User: The target is a pyrin domain-containing protein from Metatheria.

Target sequence: KSKTPVAMDQHLTSSLDELVEHELRKFKRKLYHIALKKCYKPIPWGKLEPAHCDDLAQMLVKYYGEKYALEVTLKVLKAIHQQDVADMLLKKIQQGESGLGLSLSP

Starting nanobody, numbered sequentially: EVQLVESGGGLVQAGGSLRLSCAASGSIENAIVIGWYRQAPGKQRVVVASILGSGFTYYSNSVKGRFTISRDNAKNTVYLQMNSLKPEDTAVYYCWLLKRGGRFYWGQGTQVTVSS

In silico complex, binder last:
Amino acid sequence: KSKTPVAMDQHLTSSLDELVEHELRKFKRKLYHIALKKCYKPIPWGKLEPAHCDDLAQMLVKYYGEKYALEVTLKVLKAIHQQDVADMLLKKIQQGESGLGLSLSP
Amino acid sequence: EVQLVESGGGLVQAGGSLRLSCAASGSIENAIVIGWYRQAPGKQRVVVASILGSGFTYYSNSVKGRFTISRDNAKNTVYLQMNSLKPEDTAVYYCWLLKRGGRFYWGQGTQVTVSS
Repeated sequence: KSKTPVAMDQHLTSSLDELVEHELRKFKRKLYHIALKKCYKPIPWGKLEPAHCDDLAQMLVKYYGEKYALEVTLKVLKAIHQQDVADMLLKKIQQGESGLGLSLSP
Repeated sequence: EVQLVESGGGLVQAGGSLRLSCAASGSIENAIVIGWYRQAPGKQRVVVASILGSGFTYYSNSVKGRFTISRDNAKNTVYLQMNSLKPEDTAVYYCWLLKRGGRFYWGQGTQVTVSS
């Protein structure tokens, strides 16, 4: 496929890479304590604490699926006052399929 | 595939209100995210407001407290209530949605012009 959509974990990785080390630690701690829908399990701290951003993004999608992983990520970013990163995440998602400027409208 | 049609734009004085509507030709219930972005002449598009499948809403700092996004899944319609409008809110507003598999759709846009 010449126009494969960017996967959700790639979007999440890109956004998490914007966090410096202490911000990423805040992200992991907040993620660990965030209230989840009843059908989801929290990611164990032993997996979260040592994770690099790409592993963390993959775990978010693995544990929560694309839809809920995006929601949880945005909630945590907002809670740790990383609004600029959350804005960029949504902007990149909107642009990912259309990185070449293509329109999907009729 | 899903077609999106925005409406409700227009000319309004600063401090005024507008309500934008985005009618979808198909179901919006399973979208990963639905939202609005805006683009002013000569500027990059910016996120305005989004609503996720669970009902979680997200607002950019420039509109927080002034704009409210909502949706009616039965009517396949998304709304943006815009209050306390400022001249810097002048832009073309586009509705968009993301489905699983990375497919996204957007409409033709509706012009909002806020005069001082």

Reply: All structures and binding effects here are computed, reflecting a prediction model's judgment of the interface rather than any measurement.

User: What does F to L at position 56 of the binder's CDR2 do?

Reply: F56 rests against the target's E71 and K75. The candidate scores below the starting design, our reference, and has no reliable docking position. Leucine may cover those long side chains less well than a flat ring.

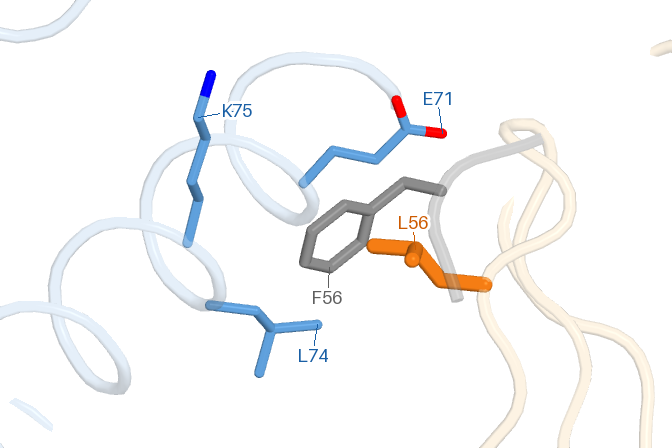
F to L at position 56 near target E71, L74 and K75, with the old side chain gray, the new orange and target residues blue. Here and below, any dashes link polar atoms that lie close in one sampled model; only those that persist from model to model count as bonds in the text.

User: What about F to E at position 56, with G to M at position 102 in CDR3?

Reply: F56 lies on the target's E71 and K75, while G102 grazes its P5. Together, the substitutions are predicted to boost binding, making this the reference. E56 forms a salt bridge with target K78, and M102 packs against target P5, A7 and M8. The binder shifts, gaining hydrogen bonds to the target's K67 and Q94 and losing one to K91. Charge pairing and added nonpolar contact could both help, but neither is tested alone.

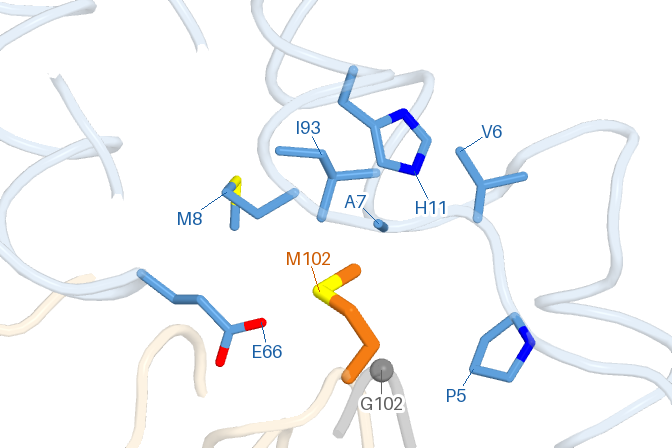
G to M at position 102, with target P5, A7 and M8.

User: And G to Q at position 53, plus Y to F at position 58?

Reply: In CDR2, G53's backbone hydrogen-bonds to target E71, and Y58 sits against target L90. This candidate scores far below the reference, with no dependable placement. Glutamine might crowd the close backbone approach, or the lost hydroxyl might matter.

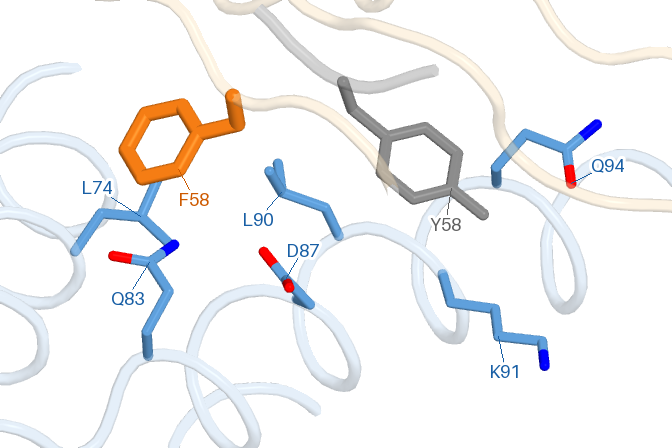
Y to F at position 58, with target Q83, D87 and L90.

User: How does W to L at position 96 fare?

Reply: W96, at the base of CDR3, packs against target Q94. Predicted binding diminishes sharply, and the docking becomes uncertain. Leucine probably cannot replace the broad ring as a platform for that glutamine.

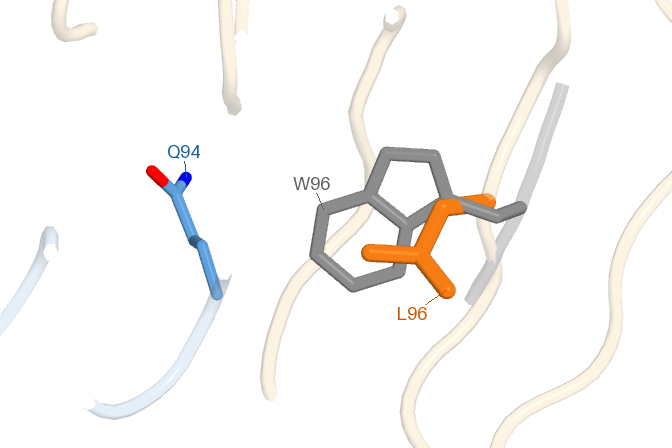
W to L at position 96, beside target Q94.

User: What happens with G to V at position 101?

Reply: This CDR3 glycine makes a backbone hydrogen bond to target E66. Valine scores far below it, leaving no trustworthy pose. A branched side chain may prevent the loop shape that brings the backbone to E66.

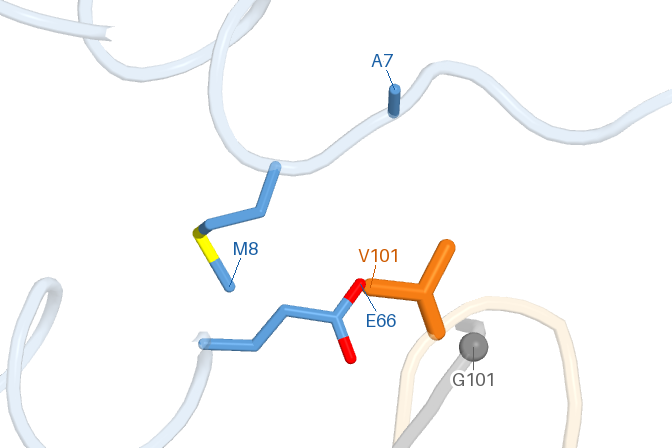
G to V at position 101, laid onto the earlier pose, with target A7, M8 and E66.

User: What about Y to H at position 58?

Reply: Y58 leans on target L90. Histidine scores above the reference and is carried forward. It keeps that contact, while the binder's S54 now packs against target E71. A smaller ring that remains polar may let CDR2 settle more closely.

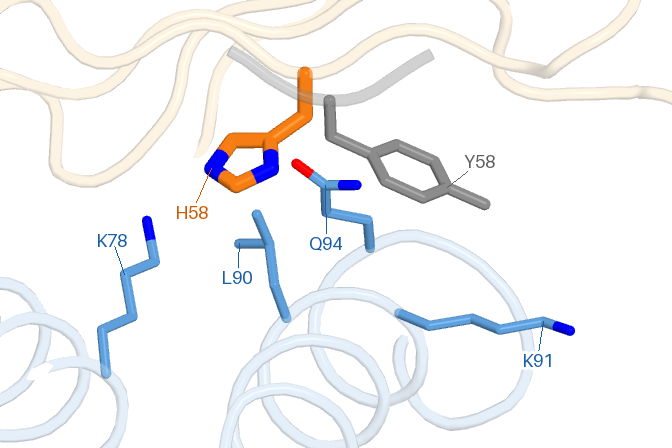
Y to H at position 58, with target K78, L90, K91 and Q94.

User: How about N to E at position 30, with M to F at position 102?

Reply: N30, in CDR1, brushes target K67, and M102 lies against target P5, A7 and M8. The pair is predicted to diminish binding greatly, and no convincing pose emerges. A rigid ring may fit that patch worse than flexible methionine, though the glutamate could also be responsible.

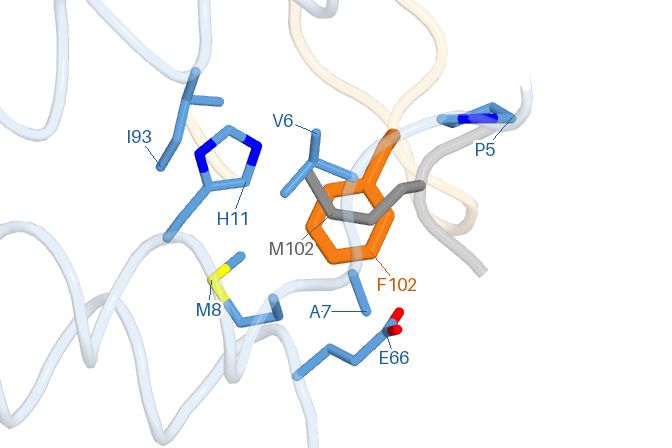
M to F at position 102, with target P5, A7 and M8.

User: And A to S at position 31, with S to H at position 54?

Reply: A31, in CDR1, only skims target K67. S54 packs against target E71 and hydrogen-bonds to it through the backbone. The candidate scores far below the reference, and its placement is unreliable. Histidine may be too bulky so near E71, but the two effects cannot be separated.

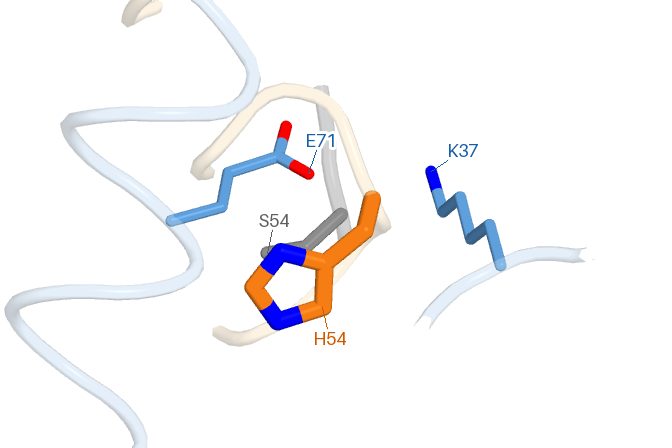
S to H at position 54, with target K37 and E71.

User: What does S to D at position 54 do?

Reply: Here the serine against target E71 changes alone, and predicted binding diminishes steeply. D54 keeps the packing and backbone bond but puts a negative charge beside E71, so repulsion is the likely cause. Despite new packing elsewhere, the binder also loses the hydrogen bond from its S50 to target Q94.

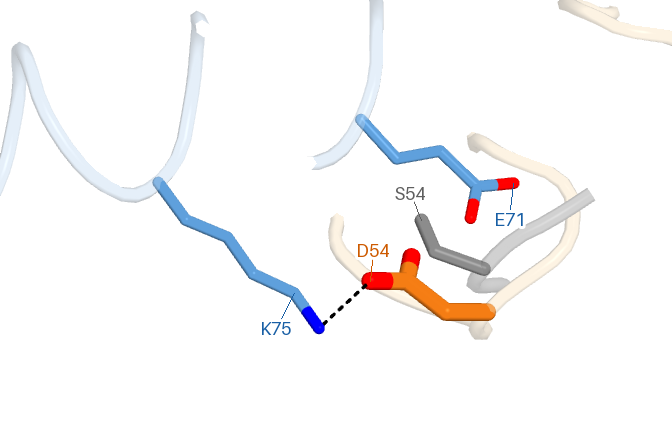
S to D at position 54, with target E71 and K75.

User: What about V to I at position 33?

Reply: V33, in CDR1, contacts the target's L90 and Q94. The substitution is predicted to boost binding, and the candidate becomes the reference. I33 packs against target L70 instead, suggesting that slightly more reach suits this nonpolar spot between helices.

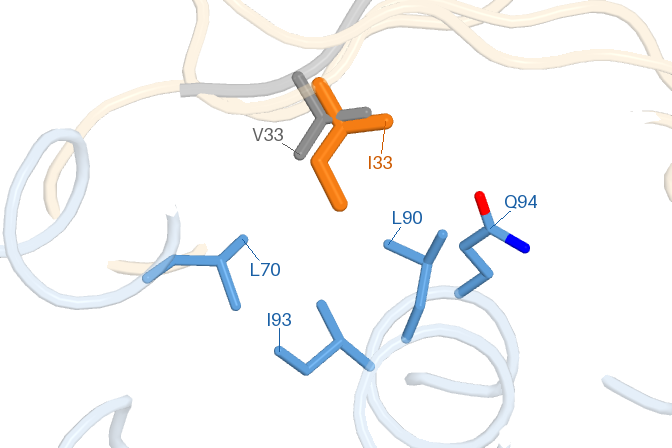
V to I at position 33, with target L70, L90, I93 and Q94.

User: How does G to S at position 55 compare?

Reply: G55, in CDR2, has no consistent contact with the target. Serine scores below the reference. It makes no steady contact either, but the binder's G53 loses its backbone bond to target E71, and S54 its packing there. Glycine probably allows the turn that positions both neighbors.

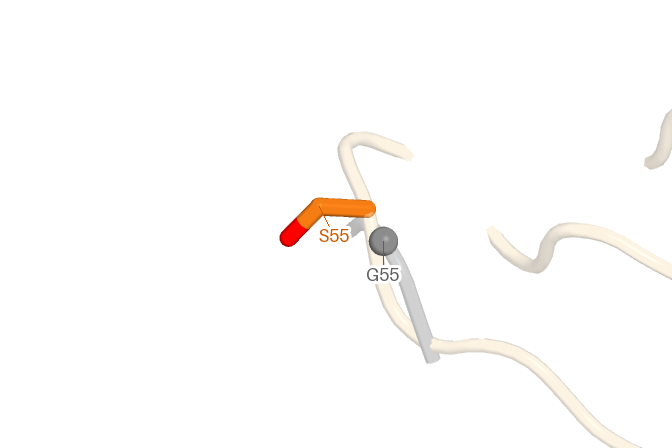
G to S at position 55, with no target residue close enough to draw.

User: And E to L at position 56?

Reply: In the current reference, E56 has no lasting target contact, even with K78. Still, leucine is predicted to diminish binding. It only grazes target L74, and the contacts do not explain the drop.

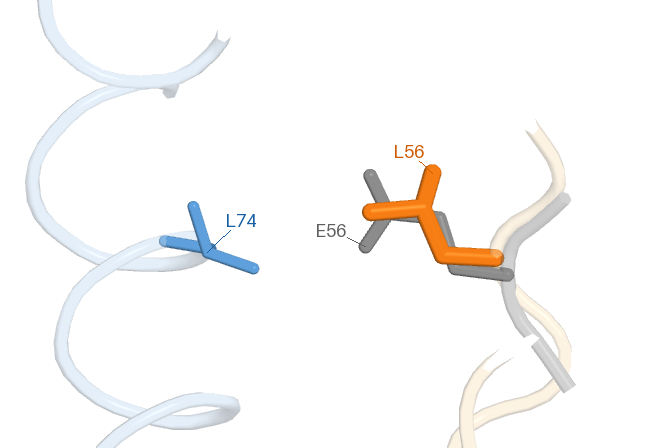
E to L at position 56, near target L74.

User: What happens with L to F at position 98?

Reply: L98, in CDR3, lightly touches target I93. Phenylalanine scores far below the reference, and the binder has no well-defined position. The light contact evidently need not mean there is room for a ring.

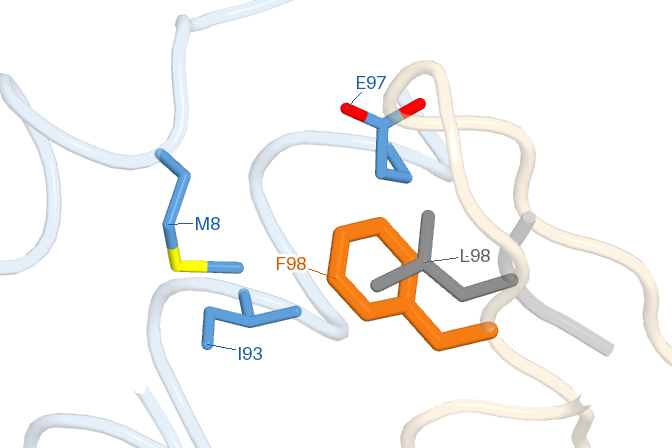
L to F at position 98, with target M8, I93 and E97.

User: What about I to F at position 33?

Reply: I33 sits against target L70. The substitution is predicted to diminish binding substantially. F33 leaves L70 for the target's L90 and Q94, the residues valine touched. The site seems to have a size optimum, with valine a little short and phenylalanine too bulky.

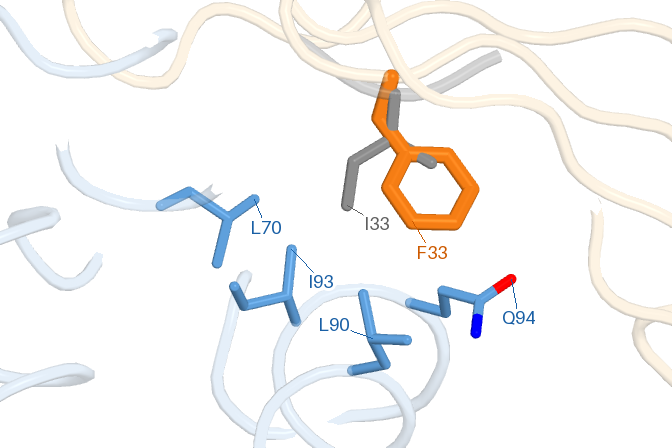
I to F at position 33, with target L70, L90, I93 and Q94.

User: How about L to I at position 52, with K to G at position 99?

Reply: L52, in CDR2, packs against target L70, while K99, in CDR3, has no stable contact. The candidate scores about level with the reference and is not kept. I52 brushes the target's E71, L74 and L90, and G99 its E66. New packing by the binder's I32 and I33, on target E66 and I93 respectively, may offset the looser fit at 52.

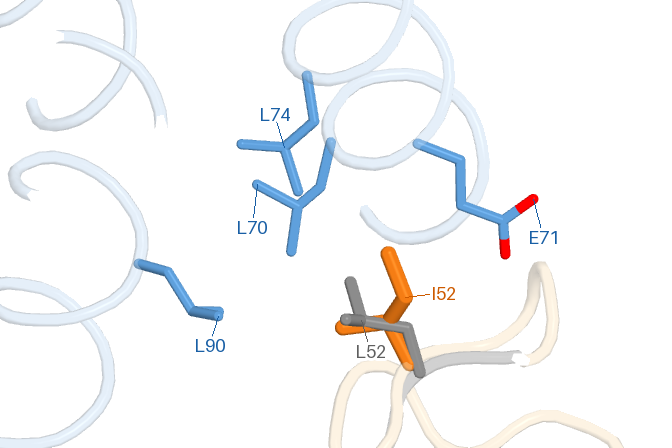
L to I at position 52, with target L70, E71, L74 and L90.

User: And N to D at position 30?

Reply: N30 just reaches target K67. Predicted binding is essentially unchanged, so the reference stays. D30 touches the lysine just as lightly, probably too loosely for the opposite charges to help.

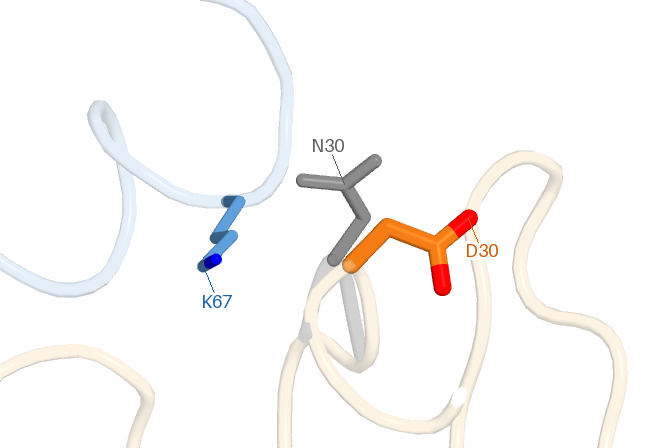
N to D at position 30, beside target K67.

User: What about G to S at position 55, with E to L at position 56?

Reply: Neither G55 nor E56 steadily touches the target. The combination scores below the reference, as each substitution does alone. L56 now packs against the target's E71, L74 and K75, and S54 hydrogen-bonds to its K37. However, G53's bond and S54's packing with target E71 disappear again, and the binder's R71 nears the like-charged target K67. Those costs apparently outweigh the new contacts.

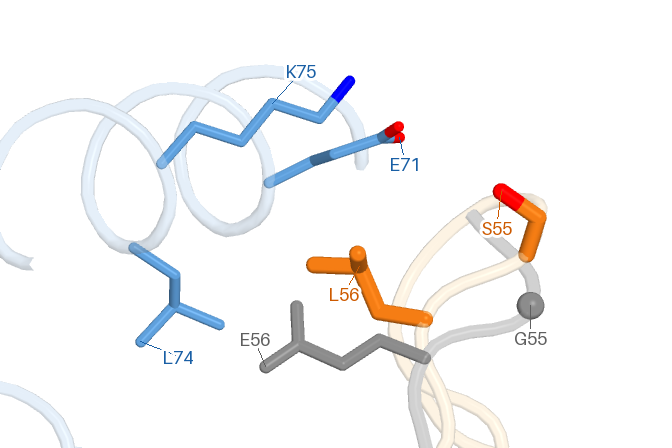
G to S at position 55 and E to L at position 56, with target E71, L74 and K75.

User: Which design is best overall?

Reply: It is the reference carrying V to I at position 33, F to E at position 56, Y to H at position 58 and G to M at position 102. It scores far above the start, with a confidently predicted interface.

Its sequence: EVQLVESGGGLVQAGGSLRLSCAASGSIENAIIIGWYRQAPGKQRVVVASILGSGETHYSNSVKGRFTISRDNAKNTVYLQMNSLKPEDTAVYYCWLLKRGMRFYWGQGTQVTVSS

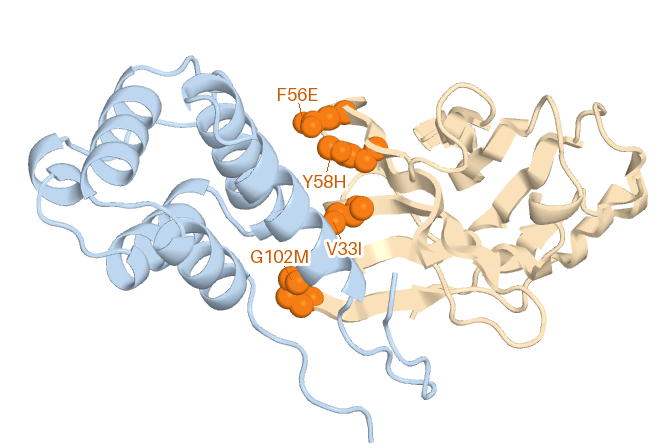
The final complex, target pale blue and binder pale orange, with side chains that differ from the start as orange spheres.

User: What does this target want from a binder?

Reply: The predictions favor closely fitted nonpolar contacts: isoleucine at binder position 33 and leucine at 52 against target L70, histidine's compact ring at 58 against L90, and tryptophan at 96 against Q94. The binder's V47 and S50 also meet Q94. Methionine at 102 covers the target's P5, A7 and M8, and glutamate is preferred to leucine at 56, although methionine and glutamate arrive together and share the credit.

Backbone hydrogen bonds supply much of the rest, from binder E29 to target K67, G53 and S54 to E71, and G101 to E66. The predictions favor keeping glycine at 55 and 101, probably also at 53, and a small, uncharged residue at 54. They disfavor negative charge beside target E71, phenylalanine at binder positions 33 or 98, and added packing that comes at the expense of CDR2's hold on E71.